The target is a ferrous iron transporter FeoA-like domain-containing protein from Hyphomicrobiaceae; the sequence may be one domain of it. The binder is an antibody Fv, a heavy-chain and a light-chain variable domain. Every pose and every outcome below is a structure prediction model's view of the interface, not a laboratory measurement.

Target sequence: MSAGGLPLAMAGTDERVKVVAVSGDQNDQRRLFDLGIVVGKELTVTQRQTDGRMVVALGDLRLALGVGVTRKILVVPVSDVETR

Starting design: VH: QVQLQQSDAELVKPGASVKISCKASGYFFLQLLLHWAKQKPEQGLEWIGYINANDGETKYNEKFKGKATLTADKSSSTAYMQLNSLTSEDSAVYFCKRQGGDHWGQGTTLTVSS VL: DIQMTQSPASLSVSVGETVTITCRASENIKKLLAWYQQKQGKSPQLLVYAASRLEDGVPSRFSGSGSGTQYSLKINSLQSEDFGSYYCQHSYYTPHTFGGGTRLEIK

Folding the sequences together gives this model.
Amino acid sequence: MSAGGLPLAMAGTDERVKVVAVSGDQNDQRRLFDLGIVVGKELTVTQRQTDGRMVVALGDLRLALGVGVTRKILVVPVSDVETR
Amino acid sequence: QVQLQQSDAELVKPGASVKISCKASGYFFLQLLLHWAKQKPEQGLEWIGYINANDGETKYNEKFKGKATLTADKSSSTAYMQLNSLTSEDSAVYFCKRQGGDHWGQGTTLTVSS
Amino acid sequence: DIQMTQSPASLSVSVGETVTITCRASENIKKLLAWYQQKQGKSPQLLVYAASRLEDGVPSRFSGSGSGTQYSLKINSLQSEDFGSYYCQHSYYTPHTFGGGTRLEIK
Repeated sequence: MSAGGLPLAMAGTDERVKVVAVSGDQNDQRRLFDLGIVVGKELTVTQRQTDGRMVVALGDLRLALGVGVTRKILVVPVSDVETR
Repeated sequence: QVQLQQSDAELVKPGASVKISCKASGYFFLQLLLHWAKQKPEQGLEWIGYINANDGETKYNEKFKGKATLTADKSSSTAYMQLNSLTSEDSAVYFCKRQGGDHWGQGTTLTVSS
Repeated sequence: DIQMTQSPASLSVSVGETVTITCRASENIKKLLAWYQQKQGKSPQLLVYAASRLEDGVPSRFSGSGSGTQYSLKINSLQSEDFGSYYCQHSYYTPHTFGGGTRLEIK
């Protein structure tokens, strides 16, 4: 694992994050790529369950992500240089 | 099995350029950033930059702007780092590394003989 | 740029002892910190990511901790195979700078 990112499963509700890696196998990487979950893309966590399941916003699209997937997407907080 | 295979060691003269390659396999090349690092003998590691093979976006450590140019070839799943205007200070081992996981190339030793 | 100050620069210890290596960032890096081990002549190997998450296959005697600007790598019950160099690296704003390294020697 490079030093870049925390599992998406650790992100809080309403948190804006940017994808930096996908740690799943090649099929997971291809599938998430095809859904638009790619490095550099911003996501907002709109719902999360205590077991790690989440709904994320990707622009106007909402995606339901299972527990196995939210652990495999590595993110960083979106740097809003200030409060913007 | 993720592998990053780097090109062979290079011995070059000052003022020349060199292009180091890093061929990726075992993962979806477009999904993950590829980073480059420099390590001079018995010295620490320096981050050079990364490339996003999907859209060609690069970021560079300011120290290496003008020295290093990062490119990628989607069809061959190969990333490249070109180093220009070589001096003895460029003699080092250069590594590529995939973002995410513990996946490093084996390193390419560059020797610039003066 | 975010500077990473790693200490100590070198350390000589006996097998079985506990070692702590520290990294201080010049600003908050939000736990976006990794620890690497490097054996002479080899590529670095990831030990810890996200400040405290142990990479798969890394022995449990390694642990990472910290937040904000202060981070530590702890090695409990040092083994002879643990000698080598250790580096921290942040992955917050670019450049993703490394700490200066710690050379760990076994007495």

Residues are numbered sequentially along each chain as shown, not by an antibody scheme.

In the starting model, the first heavy-chain loop, CDR-H1, lay across a target helix and a neighboring strand. Heavy-chain Phe28 packed against target Gln29, Arg30 and Phe33, and its backbone hydrogen-bonded to Gln29. Heavy-chain Leu30 and Gln31 also met Phe33, while Leu32 and Leu33 faced target Ala21, Val22 and Val39. CDR-H3 and the light chain gathered around the target's N-terminal loop, from Ser2 to Leu6, with light-chain Leu32 reaching Val76. This design was the first incumbent.

## Trial 1: heavy-chain N54Y

The first mutant carried N54Y in CDR-H2. Heavy-chain Asn54 had packed against target Phe33, on the helix. The swap offered a large aromatic ring in place of a small polar side chain.

This mutant was predicted to impair binding, so the starting design remained the incumbent. The model did not settle on a placement for Tyr54, and the contacts therefore cannot explain the result.

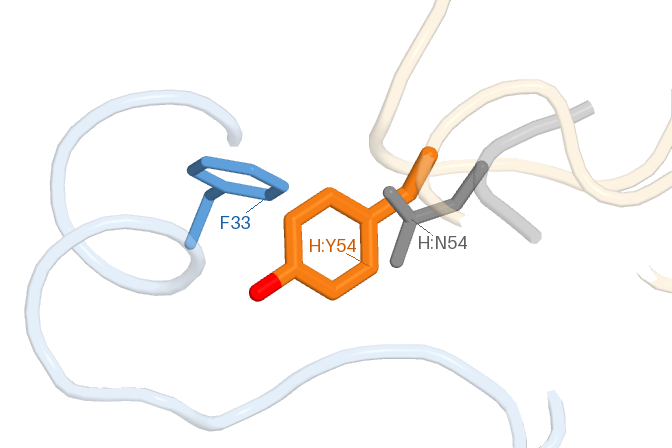
Heavy-chain N54Y beside target Phe33, with the old side chain in gray, the new one in orange and target residues in blue. Throughout, dashed lines are the polar contacts of just the one model drawn; only those that persist from model to model count as bonds in the text.

## Trial 2: heavy-chain F28N

Next came F28N in CDR-H1. Heavy-chain Phe28 had rested on target Gln29, Arg30 and Phe33, with its backbone hydrogen-bonded to Gln29.

The mutant was predicted to impair binding by a large margin, and the incumbent stood. Asn28 had no reliably modelled position. A likely reason is that asparagine, smaller and polar, cannot replace the broad nonpolar surface that phenylalanine offered to Phe33.

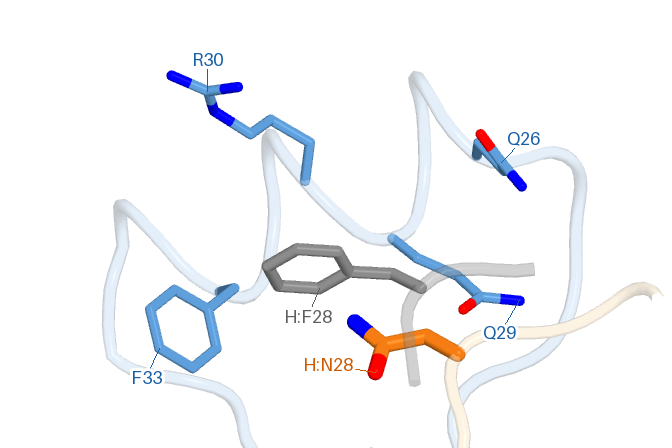
Heavy-chain F28N, with target Gln26, Gln29, Arg30 and Phe33.

## Trial 3: heavy-chain L32H

This swap, L32H, fell at the center of CDR-H1, where heavy-chain Leu32 had packed against target Ala21 and Val22 on a strand.

It was predicted to improve binding greatly, and the mutant became the incumbent. His32 packed against Ala21 and Ser23, and its side chain hydrogen-bonded to the backbone of Val22. Nearby, heavy-chain Gln31 and Leu33 gained backbone pairing with Val22 and Val20, although Gln99 lost its hydrogen bond to the Val20 backbone. The inference is that a polar side chain suits this stretch of strand better than a purely greasy one.

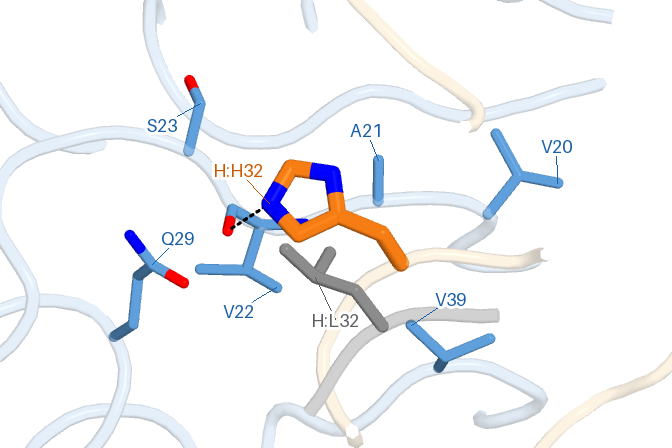
Heavy-chain L32H, with target Val20, Ala21, Val22, Ser23, Gln29 and Val39.

## Trial 4: light-chain S91H

Light-chain Ser91, in CDR-L3, only grazed target Ser2, Gly4, Gly5 and Val76 in the new incumbent. The swap was S91H.

Binding was predicted to be impaired, and the incumbent was kept. Yet His91 packed against Ala3 and Gly4 and hydrogen-bonded to the Gly4 backbone, so the listed contacts do not account for the loss. The larger side chain may fit less comfortably here, but that is only a guess.

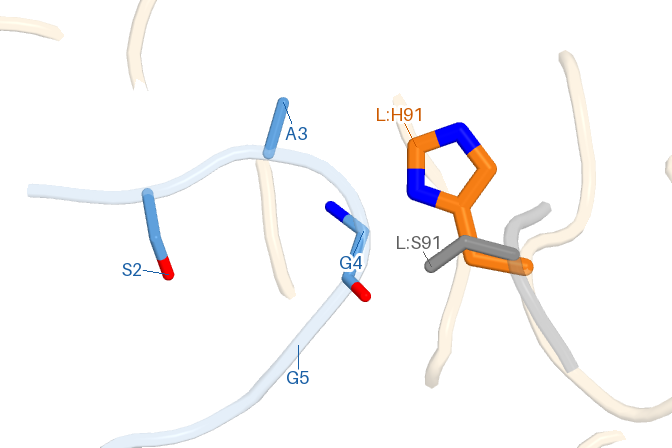
Light-chain S91H, with target Ser2, Ala3, Gly4 and Gly5.

## Trial 5: heavy-chain Y27E + F28N

Two neighbors in CDR-H1 changed together: Y27E + F28N. Heavy-chain Tyr27 had skimmed target Gln26 and Gln29, while Phe28 held its place against Gln29, Arg30 and Phe33.

The pair was predicted to impair binding severely, leaving the incumbent in place. Glu27 hydrogen-bonded to Gln26, but Asn28 kept no lasting contact, and heavy-chain Leu30 and Gln31 lost some of their own. Since F28N alone had been similarly damaging in the starting design, losing the phenylalanine probably matters here too; the share owed to Y27E is unknown.

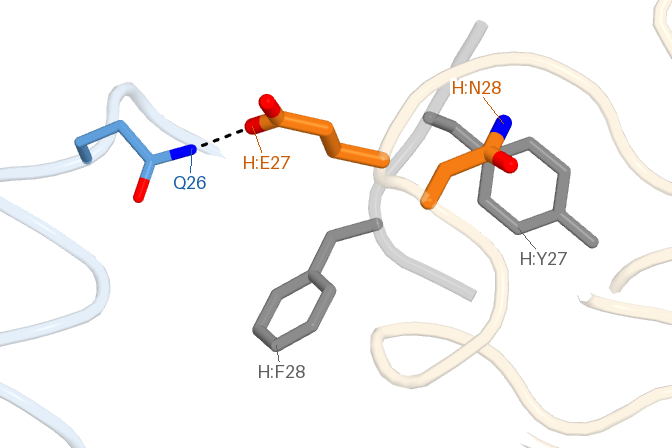
Heavy-chain Y27E + F28N near target Gln26, with the old binder laid onto the new pose.

## Trial 6: heavy-chain H32V

Position 32 changed again, this time to valine: H32V. In the incumbent, heavy-chain His32 packed against target Ala21 and Ser23 and hydrogen-bonded to the Val22 backbone.

The mutant was predicted to impair binding, and the incumbent held. Val32 merely brushed the strand and nearby residues. Valine has no polar group in its side chain to replace histidine's hydrogen bond, which plausibly explains the drop.

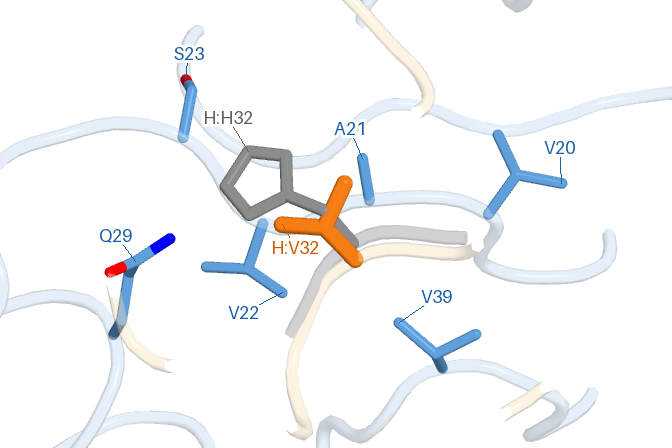
Heavy-chain H32V, with target Val20, Ala21, Val22, Ser23, Gln29 and Val39.

## Trial 7: light-chain Y49G

Y49G removed a whole aromatic side chain from the light-chain framework. Tyr49 had lightly touched target Ala3 and Gly5.

Predicted binding was essentially unchanged, and the incumbent was retained. Gly49 still grazed Ala3, though light-chain Arg53 no longer packed against target Met10. The small effect fits a tyrosine that had little contact to lose.

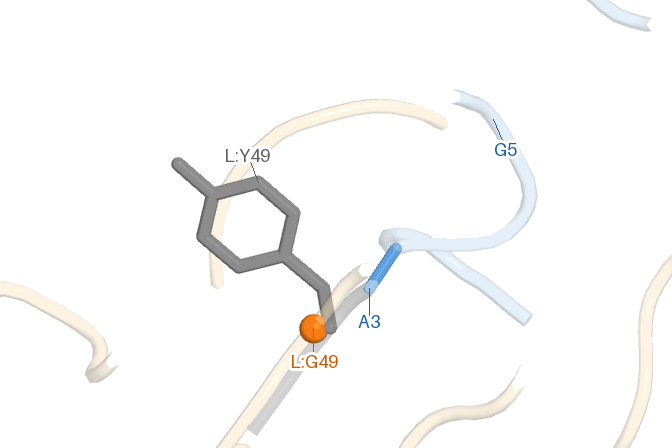
Light-chain Y49G, with target Ala3 and Gly5.

## Trial 8: heavy-chain K97N

In CDR-H3, heavy-chain Lys97 had packed against target Met1, at the start of the N-terminal segment. The swap was K97N.

It was predicted to impair binding, so the incumbent stayed. Asn97 made no lasting contact, and heavy-chain His32 and His35 also lost packing, although Gly100 gained backbone pairing with Ala3. Asparagine's shorter side chain may simply reach less far than lysine's.

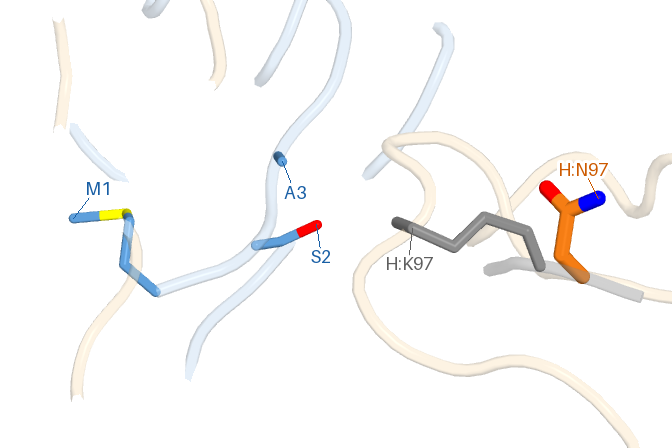
Heavy-chain K97N, with target Met1, Ser2 and Ala3.

## Trial 9: light-chain Y92I

Light-chain Tyr92, in CDR-L3, sat at the edge of the interface, lightly touching target Pro77 and Ser79. The swap was Y92I.

The prediction showed no meaningful change, and the incumbent carried on. Ile92 had no steady target contact, consistent with a marginal role for the tyrosine. Heavy-chain Lys97 also lost Met1 here without a net cost, so that contact alone may not explain the K97N result.

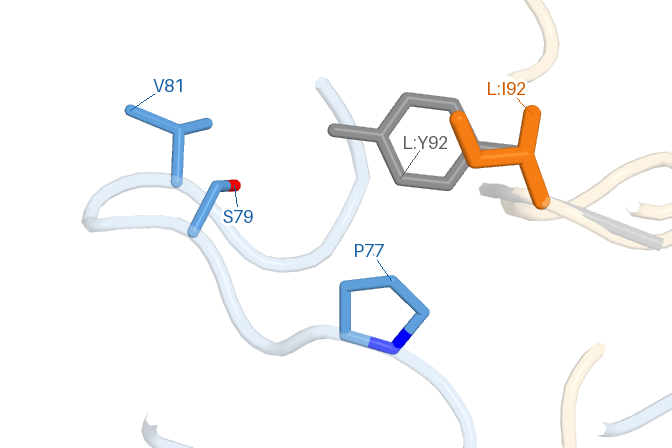
Light-chain Y92I, with target Pro77, Ser79 and Val81.

## Trial 10: light-chain L32A + Y92L

L32A + Y92L altered two light-chain loops. Leu32, in CDR-L1, had packed against target Gly5, Leu6 and Pro77; Tyr92 had only skimmed Pro77 and Ser79.

The double mutant was predicted to impair binding, and the incumbent was unchanged. Ala32 retained Leu6 alone, while Leu92 picked up Pro77. Alanine's smaller nonpolar surface is a reasonable suspect, since Y92I had been neutral, but leucine was never tested alone at position 92.

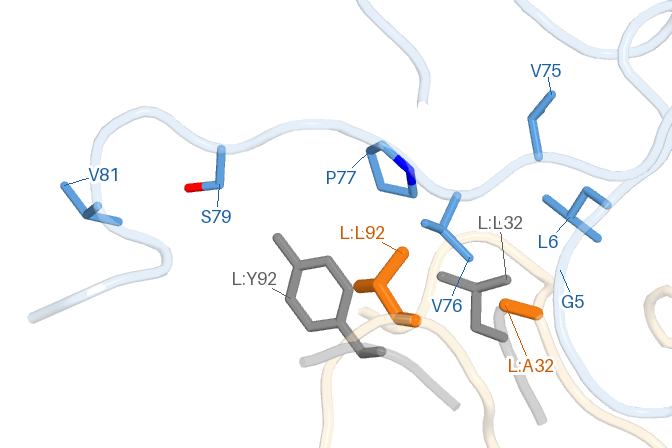
Light-chain L32A + Y92L, with target Gly5, Leu6, Val75, Val76, Pro77, Ser79 and Val81.

## Trial 11: light-chain K30Y + L32F

Here CDR-L1 became more aromatic through K30Y + L32F. Light-chain Lys30 had lightly touched target Leu6, and Leu32 had packed against Gly5, Leu6 and Pro77.

This pair, too, was predicted to impair binding, and the incumbent remained. Tyr30 still grazed Leu6, and Phe32 kept its predecessor's contacts while adding Val76. The contacts do not explain the loss, and the two swaps cannot be separated.

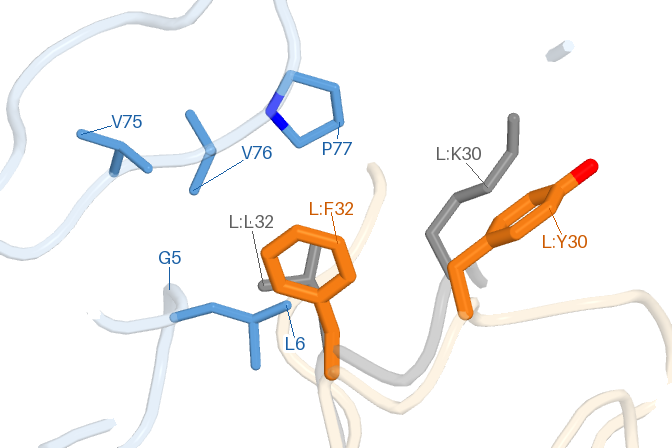
Light-chain K30Y + L32F, with target Gly5, Leu6, Val75, Val76 and Pro77.

## Trial 12: heavy-chain N54I + light-chain Q89E

One swap fell on each chain: heavy-chain N54I and light-chain Q89E. Asn54 had packed against target Phe33, and Gln89 against Met1.

Predicted binding stayed about level, so the incumbent was not replaced. Ile54 packed against both Phe33 and Val38, whereas Glu89 lost steady contact and a salt bridge between heavy-chain Glu57 and target Lys18 disappeared. Gains and losses may have offset each other.

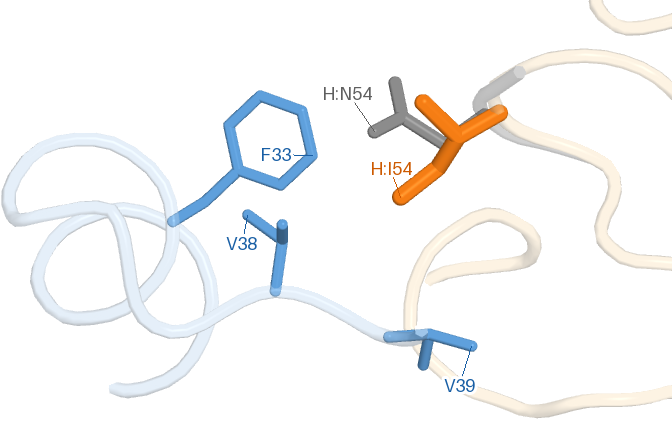
Heavy-chain N54I, with target Phe33, Val38 and Val39.

## Trial 13: heavy-chain H32S + N54R

H32S + N54R changed CDR-H1 and CDR-H2 together. Heavy-chain His32 had packed against target Ala21 and Ser23 and hydrogen-bonded to the Val22 backbone; Asn54 had packed against Phe33.

The pair was predicted to improve binding, and it became the new incumbent. Ser32 touched the strand only lightly, but Arg54 packed against Phe33 and Val38 and hydrogen-bonded to the Val39 backbone. Light-chain Glu27 also gained a salt bridge with target Arg84. Arginine's long, polar side chain may have supplied the benefit, though neither swap was tested alone.

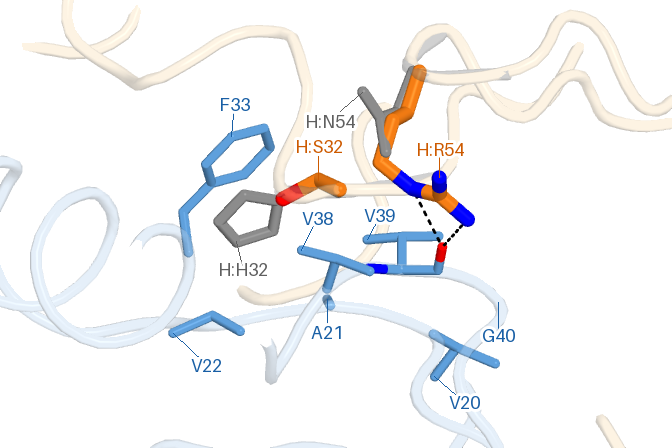
Heavy-chain H32S + N54R, with target Val20, Ala21, Val22, Phe33, Val38, Val39 and Gly40.

## Trial 14: heavy-chain S32I + light-chain S91L

Both serines gave way to greasy side chains: heavy-chain S32I and light-chain S91L. In the incumbent, Ser32 skimmed target Val20, Ala21, Val22 and Val39, while Ser91 packed against Gly4 and hydrogen-bonded to the Gly5 backbone.

The combination was predicted to impair binding, and the incumbent survived. Ile32 packed against Ala21, and Leu91 against Ala3 and Gly4. More nonpolar packing did not help; losing polar character at both sites may have hurt, but their shares are unresolved.

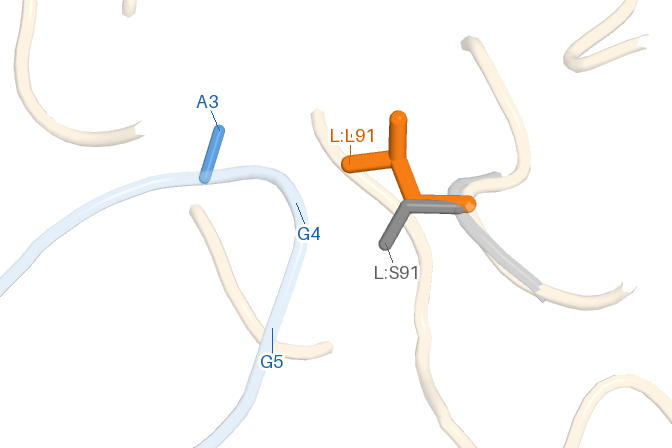
Light-chain S91L, with target Ala3, Gly4 and Gly5.

## Trial 15: heavy-chain G101D + light-chain Y92Q

The swaps were heavy-chain G101D, in CDR-H3, and light-chain Y92Q, in CDR-L3. Gly101 had brushed target Ser2 and Ala3, and Tyr92 had brushed Pro77.

The prediction barely moved, and the incumbent kept its place. Neither Asp101 nor Gln92 held a steady contact, and light-chain Tyr93 lost Arg84. Both original residues touched so little that a small joint effect is unsurprising.

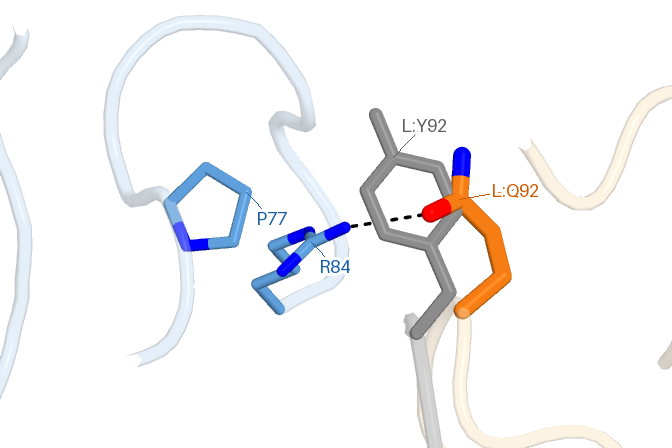
Light-chain Y92Q, with target Pro77 and Arg84.

## Trial 16: heavy-chain Y27T + G101V

Y27T + G101V touched two heavy-chain loops. Tyr27 had skimmed target Gln26 and Gln29, and Gly101 had skimmed Ser2 and Ala3.

This mutant was predicted to impair binding strongly; the incumbent stood. The whole pose shifted, Thr27 lost steady contact, and Val101 only grazed Ser2. Phe28 lost its hold on Gln29 and Arg30, which probably contributed, but the data do not show which swap caused the shift.

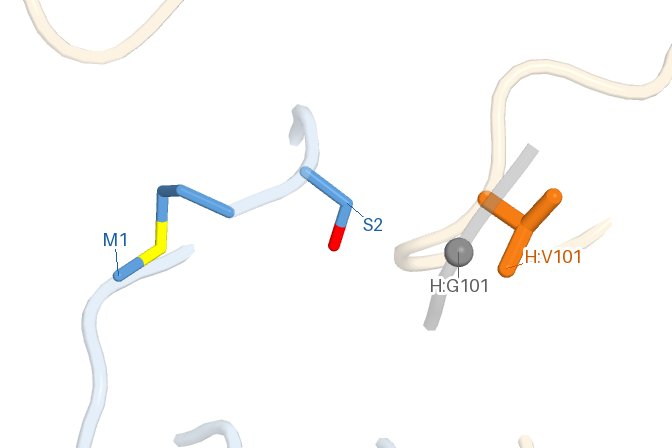
Heavy-chain G101V, with target Met1 and Ser2.

## Trial 17: heavy-chain Y27I + L30R

Y27I + L30R returned to CDR-H1. Heavy-chain Tyr27 had lightly touched target Gln26 and Gln29, and Leu30 had packed against Phe33.

Predicted binding was much the same, and the incumbent was retained. Ile27 grazed the same glutamines. The new heavy-chain Arg30 still packed against Phe33 but sat near the target's own Arg30, a like charge that may have offset any gain.

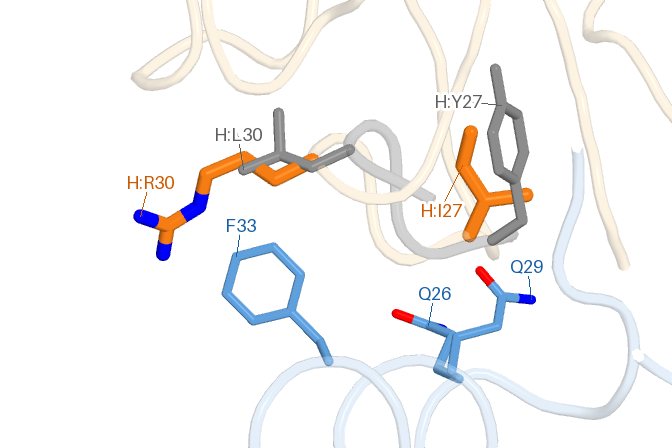
Heavy-chain Y27I + L30R, with target Gln26, Gln29 and Phe33.

## The final design

The best design overall was the mutant from trial 13, which differs from the start by heavy-chain L32S and N54R. It was predicted to bind far better than the starting design.

Final design: VH: QVQLQQSDAELVKPGASVKISCKASGYFFLQSLLHWAKQKPEQGLEWIGYINARDGETKYNEKFKGKATLTADKSSSTAYMQLNSLTSEDSAVYFCKRQGGDHWGQGTTLTVSS VL: DIQMTQSPASLSVSVGETVTITCRASENIKKLLAWYQQKQGKSPQLLVYAASRLEDGVPSRFSGSGSGTQYSLKINSLQSEDFGSYYCQHSYYTPHTFGGGTRLEIK

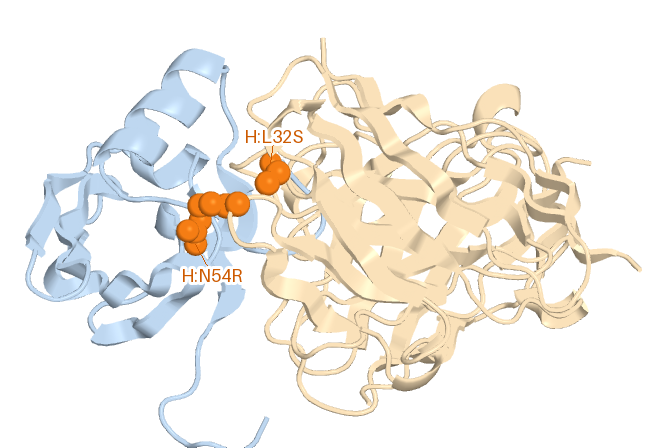
The whole final complex, with the target in pale blue, the binder in pale orange and the side chains that differ from the start as orange spheres.

## What this target wants from a binder

The predictions favor a heavy chain that carries the interface through CDR-H1 and CDR-H2. Phe28 is its clearest anchor: a large aromatic side chain beside target Gln29, Arg30 and Phe33, where asparagine was costly both alone and in a pair. Position 32, facing the Ala21–Val22 strand, favors a polar side chain. Histidine greatly outperformed leucine, and valine reversed part of the progress; serine appeared in the best design and isoleucine in a weaker one, but both came with other swaps.

At heavy-chain position 54, a long side chain that can pack on Phe33 and hydrogen-bond to the Val39 backbone looks promising, though arginine was tested only alongside H32S. Tyrosine there was unfavorable. Lysine is preferred over asparagine at position 97.

On the light chain, the predictions favor keeping Leu32 against Gly5, Leu6 and Pro77, since pairs containing a smaller or an aromatic replacement both fared worse. Ser91, near the glycines of the N-terminal loop, is best left small and polar: histidine was unfavorable alone, as was leucine in a pair. Tyr49 and Tyr92 look more open to change.

The main things to avoid are losing the aromatic group at heavy-chain position 28, placing greasy side chains at position 32, and assuming that more contact means better predicted binding. Heavy-chain positions 27 and 101 remain uncertain, because they were changed only in pairs with mixed results.